The target is a DUF433 domain-containing protein.

Target sequence: MSTVMLSKTTYQRLQRKAQKSARTPDQVADELLRQQLAPKHAYIEVVEKITGPQAMIKGTRIPVSIIIGYLRMGETPESLVENILPHLTLAQVYDALSYYHDHQDEVEQELMENTEEYGRAYLRKHLGEEGYLRVTGQAK

Starting binder sequence: SNIPPLEAEKALEIFKGFYDIASGNPHSHAGLFEMLVNYLLENSELSDDDKRYIRDGFEDWKREYL

Predicted starting complex, target first:
């Protein structure tokens, strides 16, 4: 574990941002610093969502994690732009791959969160087991 | 059932959060998302505006991702 000393003003700003997004000050600081210290990716932007920040192709709703998912299933950047995501360019797809290699932990977490298991767990957490069973038609 | 209705703020929070989760893998989540939407509309203390927001949001999501 590593630590950094912050000014009182900087820490207060982190606290306010953390409160608004249901995150800890440590999480906010780590996310901001990773964004600023990483190499720039001209076609990628990080969008703040209610579930946390997510890297997306700039000007689209397409997350980097979706592109990585397709590549893992055997697609190529060329097949993506020809057949699956025709609004994207090869430059955007390759920049997403580059972003992934600079931010693997972040994108891997998103890939895990894309699973059906994660979605079901989210509903159990927020609705409770009985509420979840009612949503899915499994309540007795 | 004896489960009390969800407050509007909670229902909207759950809808918005699941919207984001489902957008990450739309075809795998579409069925569960629809079940969630139906549940929230039937079991929450929602204004007519809030119900419209959820209904329109889900229809918009389906057009965008399915």
């Amino acid at each position: 574990m590593s630590t950094v000393m912050l000014s009182k003003t900087t820490y207060q700003r982190l606290q306010r941002k953390a409160q608004k997004s249901a995150r800890t000050p440590d999480q906010v600081a780590d996310e901001l610093l990773r964004q600023q210290l990483a190499p720039k990716h001209a076609y990628i932007e990080v969008v703040e969502k209610i579930t946390g920040p997510q890297a997306m192709i700039k000007g689209t709703r397409i997350p980097v994690s979706i592109i990585i998912g397709y590549l893992r299933m055997g697609e190529t950047p060329e097949s993506l732009v020809e057949n699956i995501l025709p609004h994207l360019t090869l430059a955007q797809v390759y920049d997403a791959l580059s972003y992934y290699h600079d931010h693997q932990d972040e994108v891997e977490q998103e890939l895990m969160e894309n699973t059906e298991e994660y979605g079901r767990a989210y509903l159990r957490k927020h609705l409770g087991e009985e509420g979840y069973l009612r949503v899915t038609g499994q309540a007795k | 059932s004896n489960i009390p209705p969800l407050e509007a703020e909670k229902a909207l929070e759950i809808f918005k959060g699941f919207y984001d989760i489902a957008s990450g893998n739309p075809h795998s989540h579409a069925g569960l998302f629809e079940m969630l939407v139906n549940y929230l509309l039937e079991n929450s203390e929602l204004s007519d505006d809030d119900k419209r927001y959820i209904r329109d949001g889900f229809e918009d999501w389906k057009r965008e991702y399915l």

All structures here are computed, and every statement about binding is a prediction from those models, not a measurement.

The first design makes the swaps I14K+D20N in the binder's first helix. I14 rests against target H126 and L127, while D20 meets target K49 and hydrogen-bonds to the backbone of target I50. Computed binding goes down sharply, and the start remains the running best. The model cannot place this variant reliably. A charge next to the target's leucine is a plausible cause, but the two swaps are not separated.

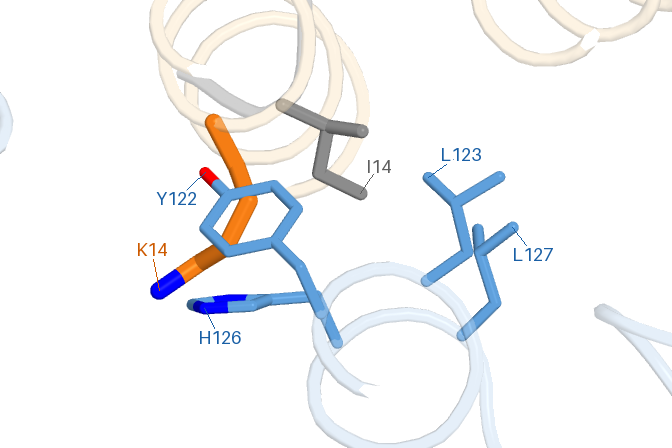
I14K laid onto the earlier pose, with the old side chain gray, the new one orange and target Y122, L123, H126 and L127 blue. Here and below, any dashes link polar atoms that lie close in one sampled model; some don't hold up in repeat predictions, and the text doesn't count them.

D20R changes only the aspartate beside target K49 and I50, reversing its charge. Computed binding holds steady, and the swap is not kept. The arginine contacts target T51 and hydrogen-bonds to its backbone, so one attachment to this loop may stand in for another.

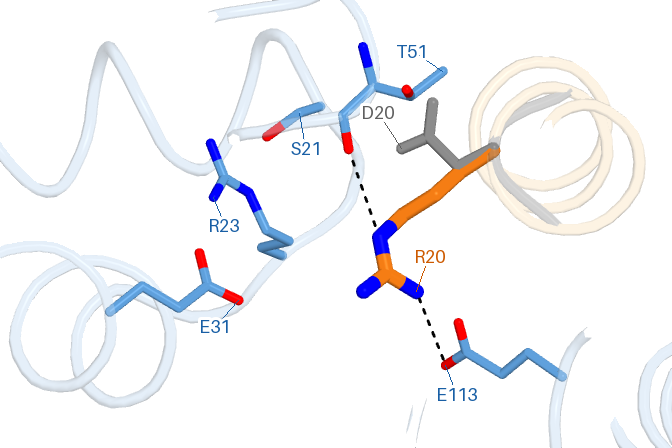
D20R near target T51 and E113, with the old binder laid onto the new pose.

I3L alters the binder's opening loop, where I3 lies against target E130 and R134. The prediction is essentially unchanged, so I3 stays. Leucine reaches the same partners, as expected of a similarly sized hydrophobic side chain.

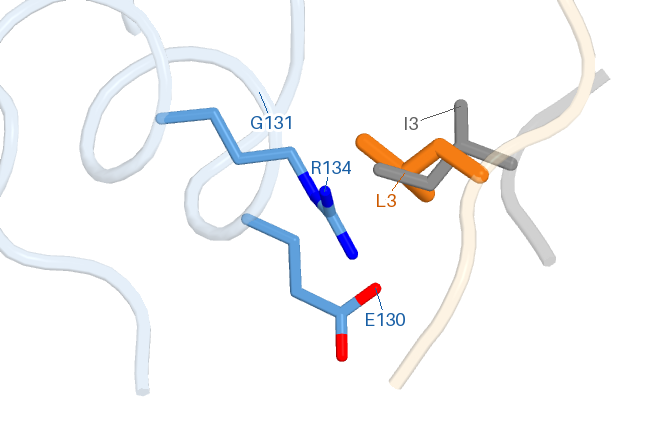
I3L beside target E130, G131 and R134.

I14E+L36I replaces the isoleucine against target H126 and L127, along with a second-helix leucine touching target L123 and V135. The pair is predicted to impair binding severely and is dropped. No dependable pose emerges. Both charges have now fared badly at binder position 14, suggesting that it needs a nonpolar side chain, though each came with another swap.

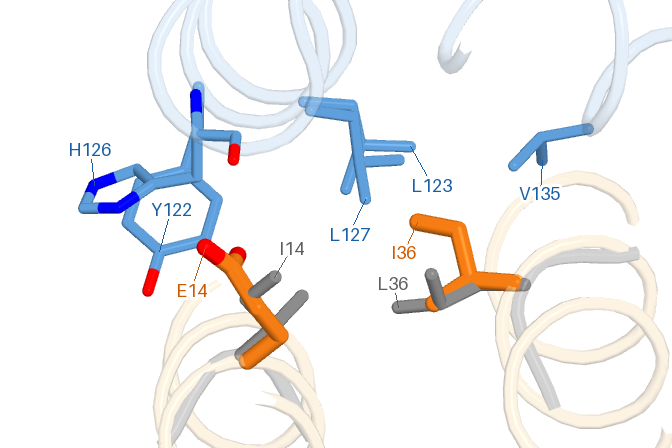
I14E+L36I laid onto the earlier pose, near target L123, H126, L127 and V135.

In S1Y+L6V, both swaps fall in the opening loop, where S1 hydrogen-bonds to target R134 and L6 grazes target L127. By the model, this design is less likely to bind, and it is set aside. Its placement is uncertain, so contacts cannot show whether the bulky tyrosine or the shorter valine is responsible.

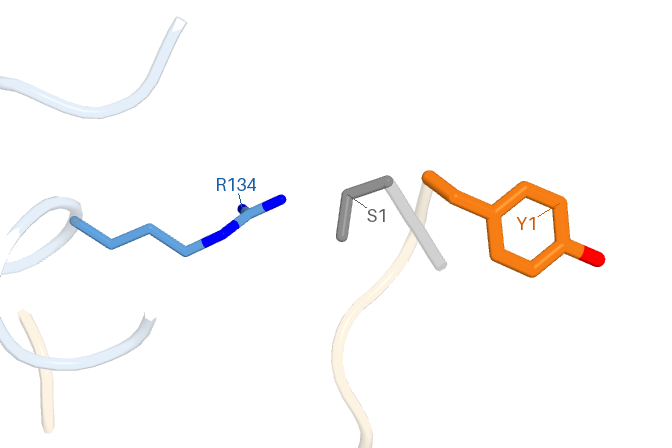
S1Y beside target R134.

Y65F removes the hydroxyl from a third-helix tyrosine that only brushes target R61. Computed binding stays level, and Y65 is retained. The phenylalanine ring settles against that arginine, but the closer contact brings no evident gain.

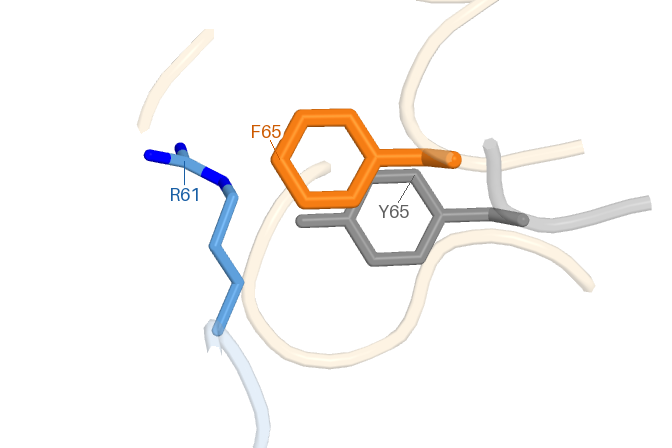
Y65F beside target R61.

H29T changes the loop between the binder's first two helices. H29 touches target N114 and E116 and hydrogen-bonds to the backbone of target T115. The design is about as likely to bind as the start, by the model, and is not adopted. Threonine keeps only the contact with target E116, and binder N25 loses its hydrogen bond to target N114, so these polar links appear dispensable.

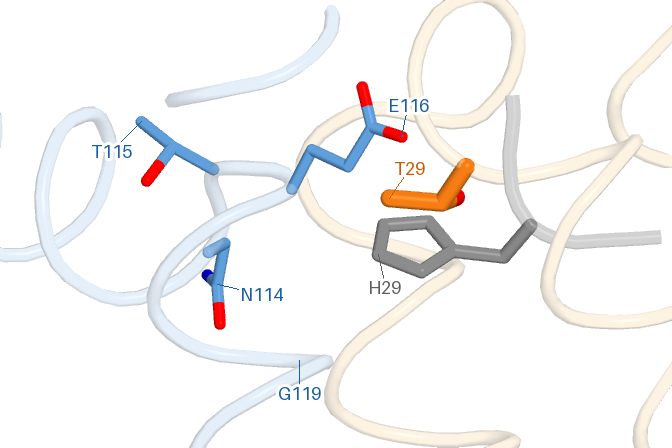
H29T near target N114, T115 and E116.

I3E+L32S+E64Q spans the binder: I3 touches target E130 and R134, second-helix L32 touches target R120 and L123, and third-helix E64 touches target R61. Computed binding goes down, leaving the start as the running best. Q64 keeps its partner, but E3 puts a negative charge near target E130, and S32 only skims target L123 and V135. Charge repulsion and lost hydrophobic packing could both contribute.

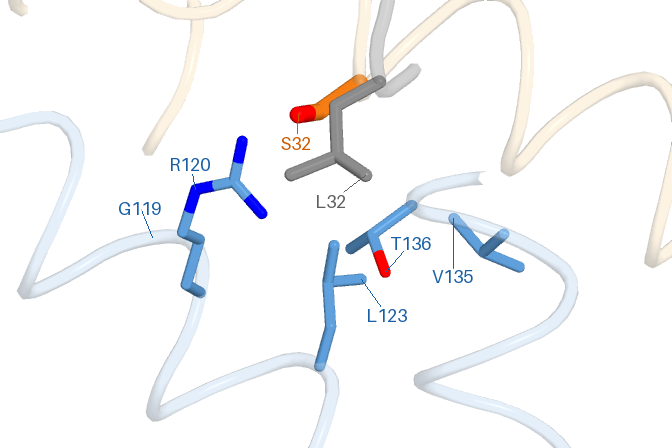
L32S near target R120, L123 and V135.

I3K+I21A replaces the isoleucine beside target E130 and R134, plus a first-helix isoleucine nestled against target T51, Y118 and Y122. The model makes binding far less likely, and neither swap is kept. There is no trustworthy pose to inspect. Alanine may leave a gap beside the target's tyrosines, although the lysine could share the blame.

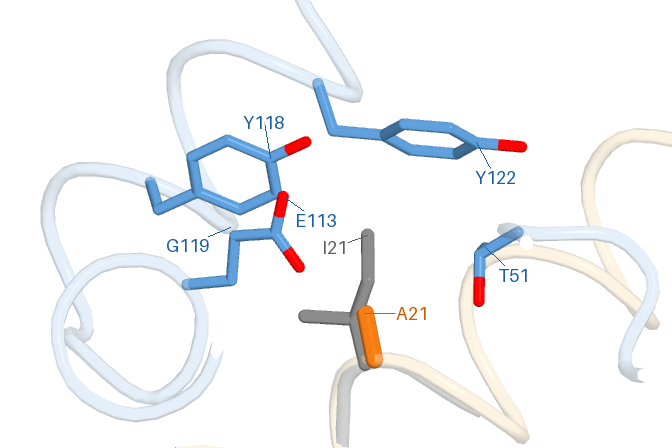
I21A laid onto the earlier pose, near target T51, Y118 and Y122.

G17V+H29L changes a first-helix glycine that scarcely reaches target I50, T51 and Y122, and the histidine against target N114, T115 and E116. Computed binding goes up, and this becomes the running best. V17 now presses against target I50 and Y122, while L29 touches target E116. Valine plausibly fills a hydrophobic space that glycine left empty, but neither swap is tested alone.

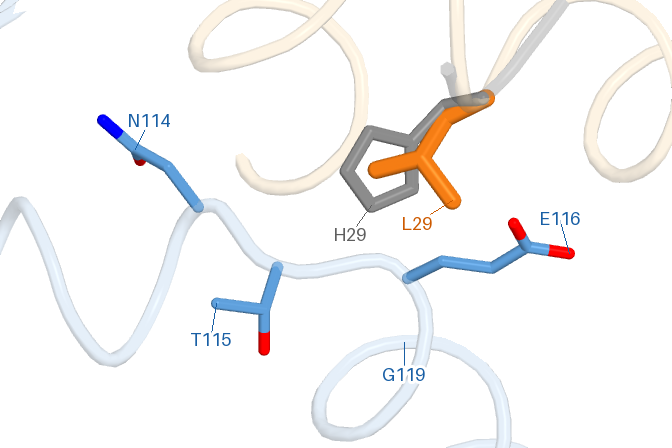
H29L near target N114, T115 and E116.

On that background, Y39F trims a second-helix tyrosine lying against target L127, R134 and V135. Predicted binding hardly moves, so the tyrosine stays. Phenylalanine preserves those contacts, suggesting that the ring matters more than its hydroxyl.

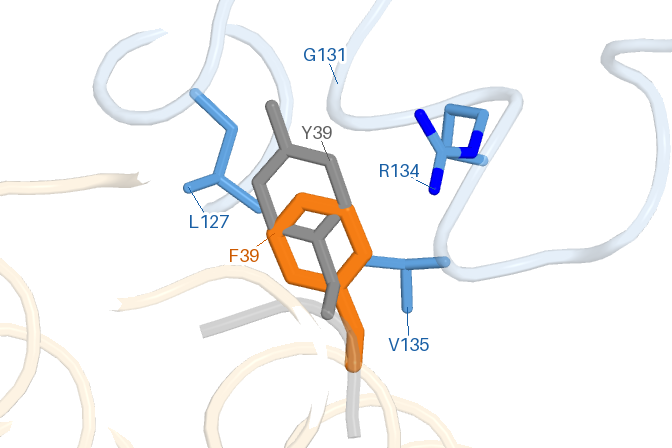
Y39F among target L127, G131, R134 and V135.

N25Y enlarges a loop residue that contacts target N114 and hydrogen-bonds to its backbone. This swap alone is predicted to impair binding greatly, and it is discarded. Tyrosine makes only glancing contact with target L111 and T115, and binder G24 loses its backbone hydrogen bond to target N114. The ring is probably too bulky for this turn to sit closely against the target.

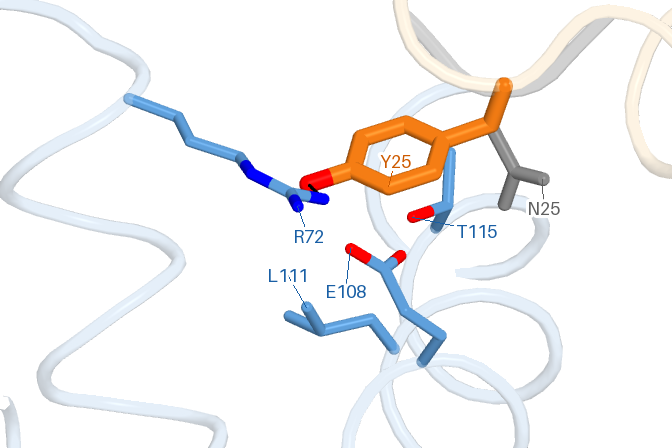
N25Y near target L111 and T115, with the old binder laid onto the new pose.

I3W+V17K alters the isoleucine against target E130 and R134 and the valine against target I50 and Y122. Computed binding drops steeply, so the running best stands. W3 retains its partners, whereas K17 leaves target I50 and lies against target T51 and Y122. A charge in this largely hydrophobic space is the likelier problem, though tryptophan is not cleared.

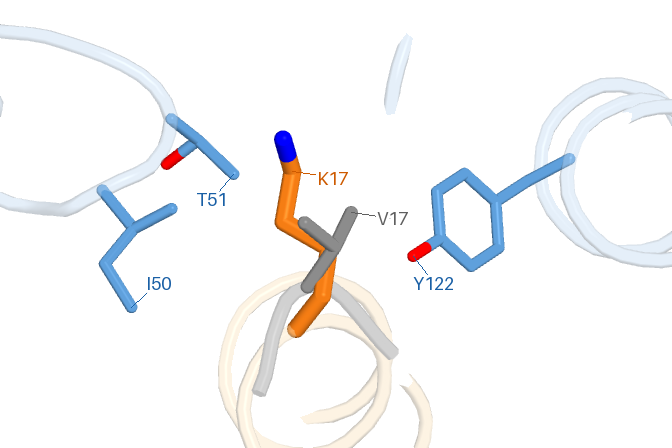
V17K near target I50, T51 and Y122.

I14V+K16A+N25G shrinks three side chains. I14 contacts target H126 and L127, first-helix K16 brushes target I50, and N25 hydrogen-bonds to target N114. Together the swaps are predicted to improve binding, and all join the running best. V14 still touches target L127, A16 sits against target I50, and G25 lightly meets target S65, I66 and N114. The backbone of binder I21 now bonds to target N114, while that of binder G24 no longer does. Glycine's flexibility may let the turn settle differently, but the credit belongs to the set.

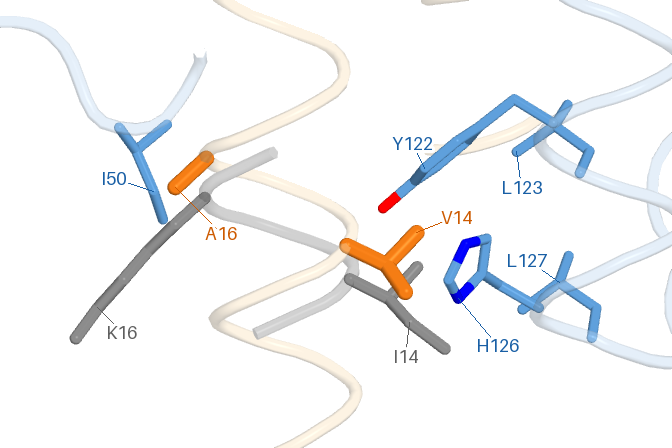
I14V+K16A near target I50, H126 and L127.

N2P+G25S changes two loop residues: N2, which has no steady partner, and the glycine close to target S65, I66 and N114. By the model, the design is much less likely to bind, and it is rejected. S25 hydrogen-bonds to the backbone of target N114, yet the binder's backbone loses bonds from I21 and A22 to target N114 and from G24 to target S65. Even a small side chain may disturb this arrangement, though proline's effect is not isolated.

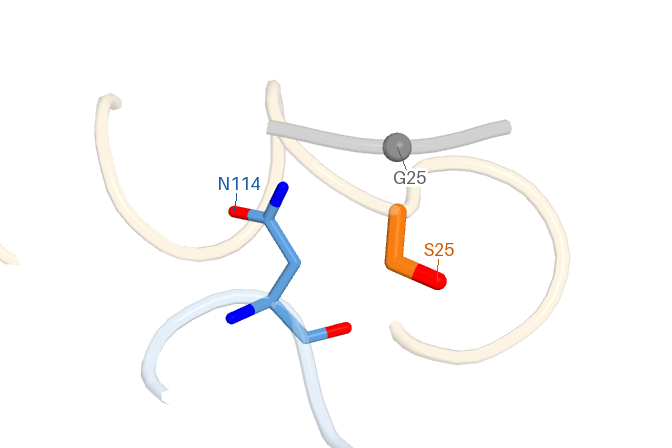
G25S beside target N114, with the old binder laid onto the new pose.

S28A removes the hydroxyl from a loop serine that hydrogen-bonds to both the backbone and side chain of target N114. Computed binding rises, making this the running best. A28 only grazes target N114 and E116, so the contacts do not explain the gain.

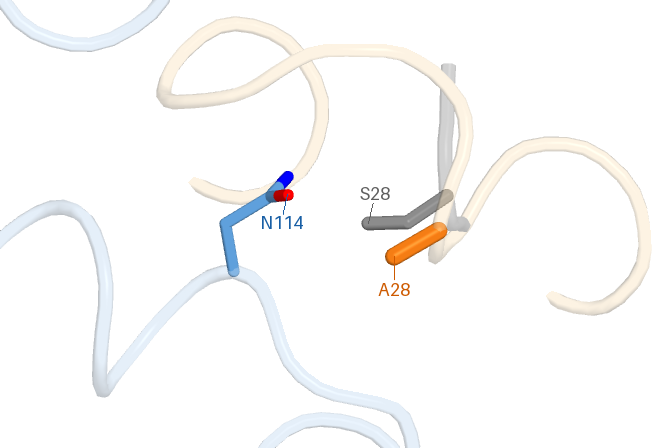
S28A beside target N114.

K10E+I21F+M35E alters the first two helices. K10 hydrogen-bonds to target H126, I21 touches target E113 and Y118 while its backbone bonds to target N114, and M35 rests on target V135. Computed binding is about the same, and the swaps are left out. E10 has no steady partner, F21 adds contacts with target T51 and Y122, and E35 still meets target V135. Binder E42 also gains a salt bridge to target R134, while binder A22 loses its bond to target N114. Gains and losses may cancel.

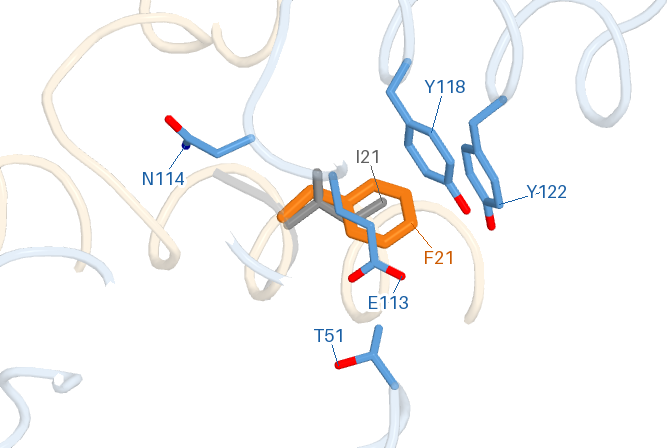
I21F among target T51, E113, N114, Y118 and Y122.

The best design overall carries I14V+K16A+G17V+N25G+S28A+H29L. It is predicted to bind far better than the start, with a confidently modelled interface.

Final binder sequence: SNIPPLEAEKALEVFAVFYDIASGGPHALAGLFEMLVNYLLENSELSDDDKRYIRDGFEDWKREYL

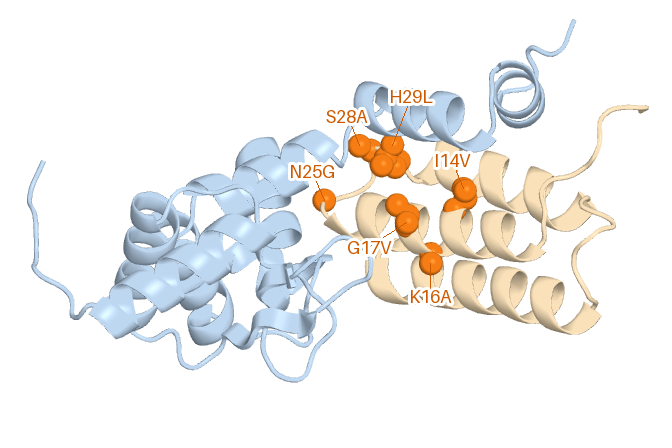
The final complex, with the target pale blue, the binder pale orange and side chains that differ from the start as orange spheres.

The predictions favor a hydrophobic face across the binder's first two helices. Binder V14, F18, I21, L32, M35, L36 and Y39 cover the target's helical surface around Y118, Y122, L123, L127 and V135, while binder A16 and V17 meet target I50. Modest nonpolar side chains appear to suit binder positions 14 and 17, a larger one suits 21, and either tested aromatic ring serves at 39. Around this face, binder D20 and D60 form salt bridges with target K49 and R61 respectively, although position 20 tolerates arginine in the starting design.

Near target N114 and S65, the predictions favor a compact binder turn that hydrogen-bonds through its backbone, with glycine at 25 and alanine at 28. They argue most directly against bulk at binder position 25. On the weaker evidence of combined swaps, they also discourage serine at 25, charges at 14 or 17, and very small side chains at 21 or 32.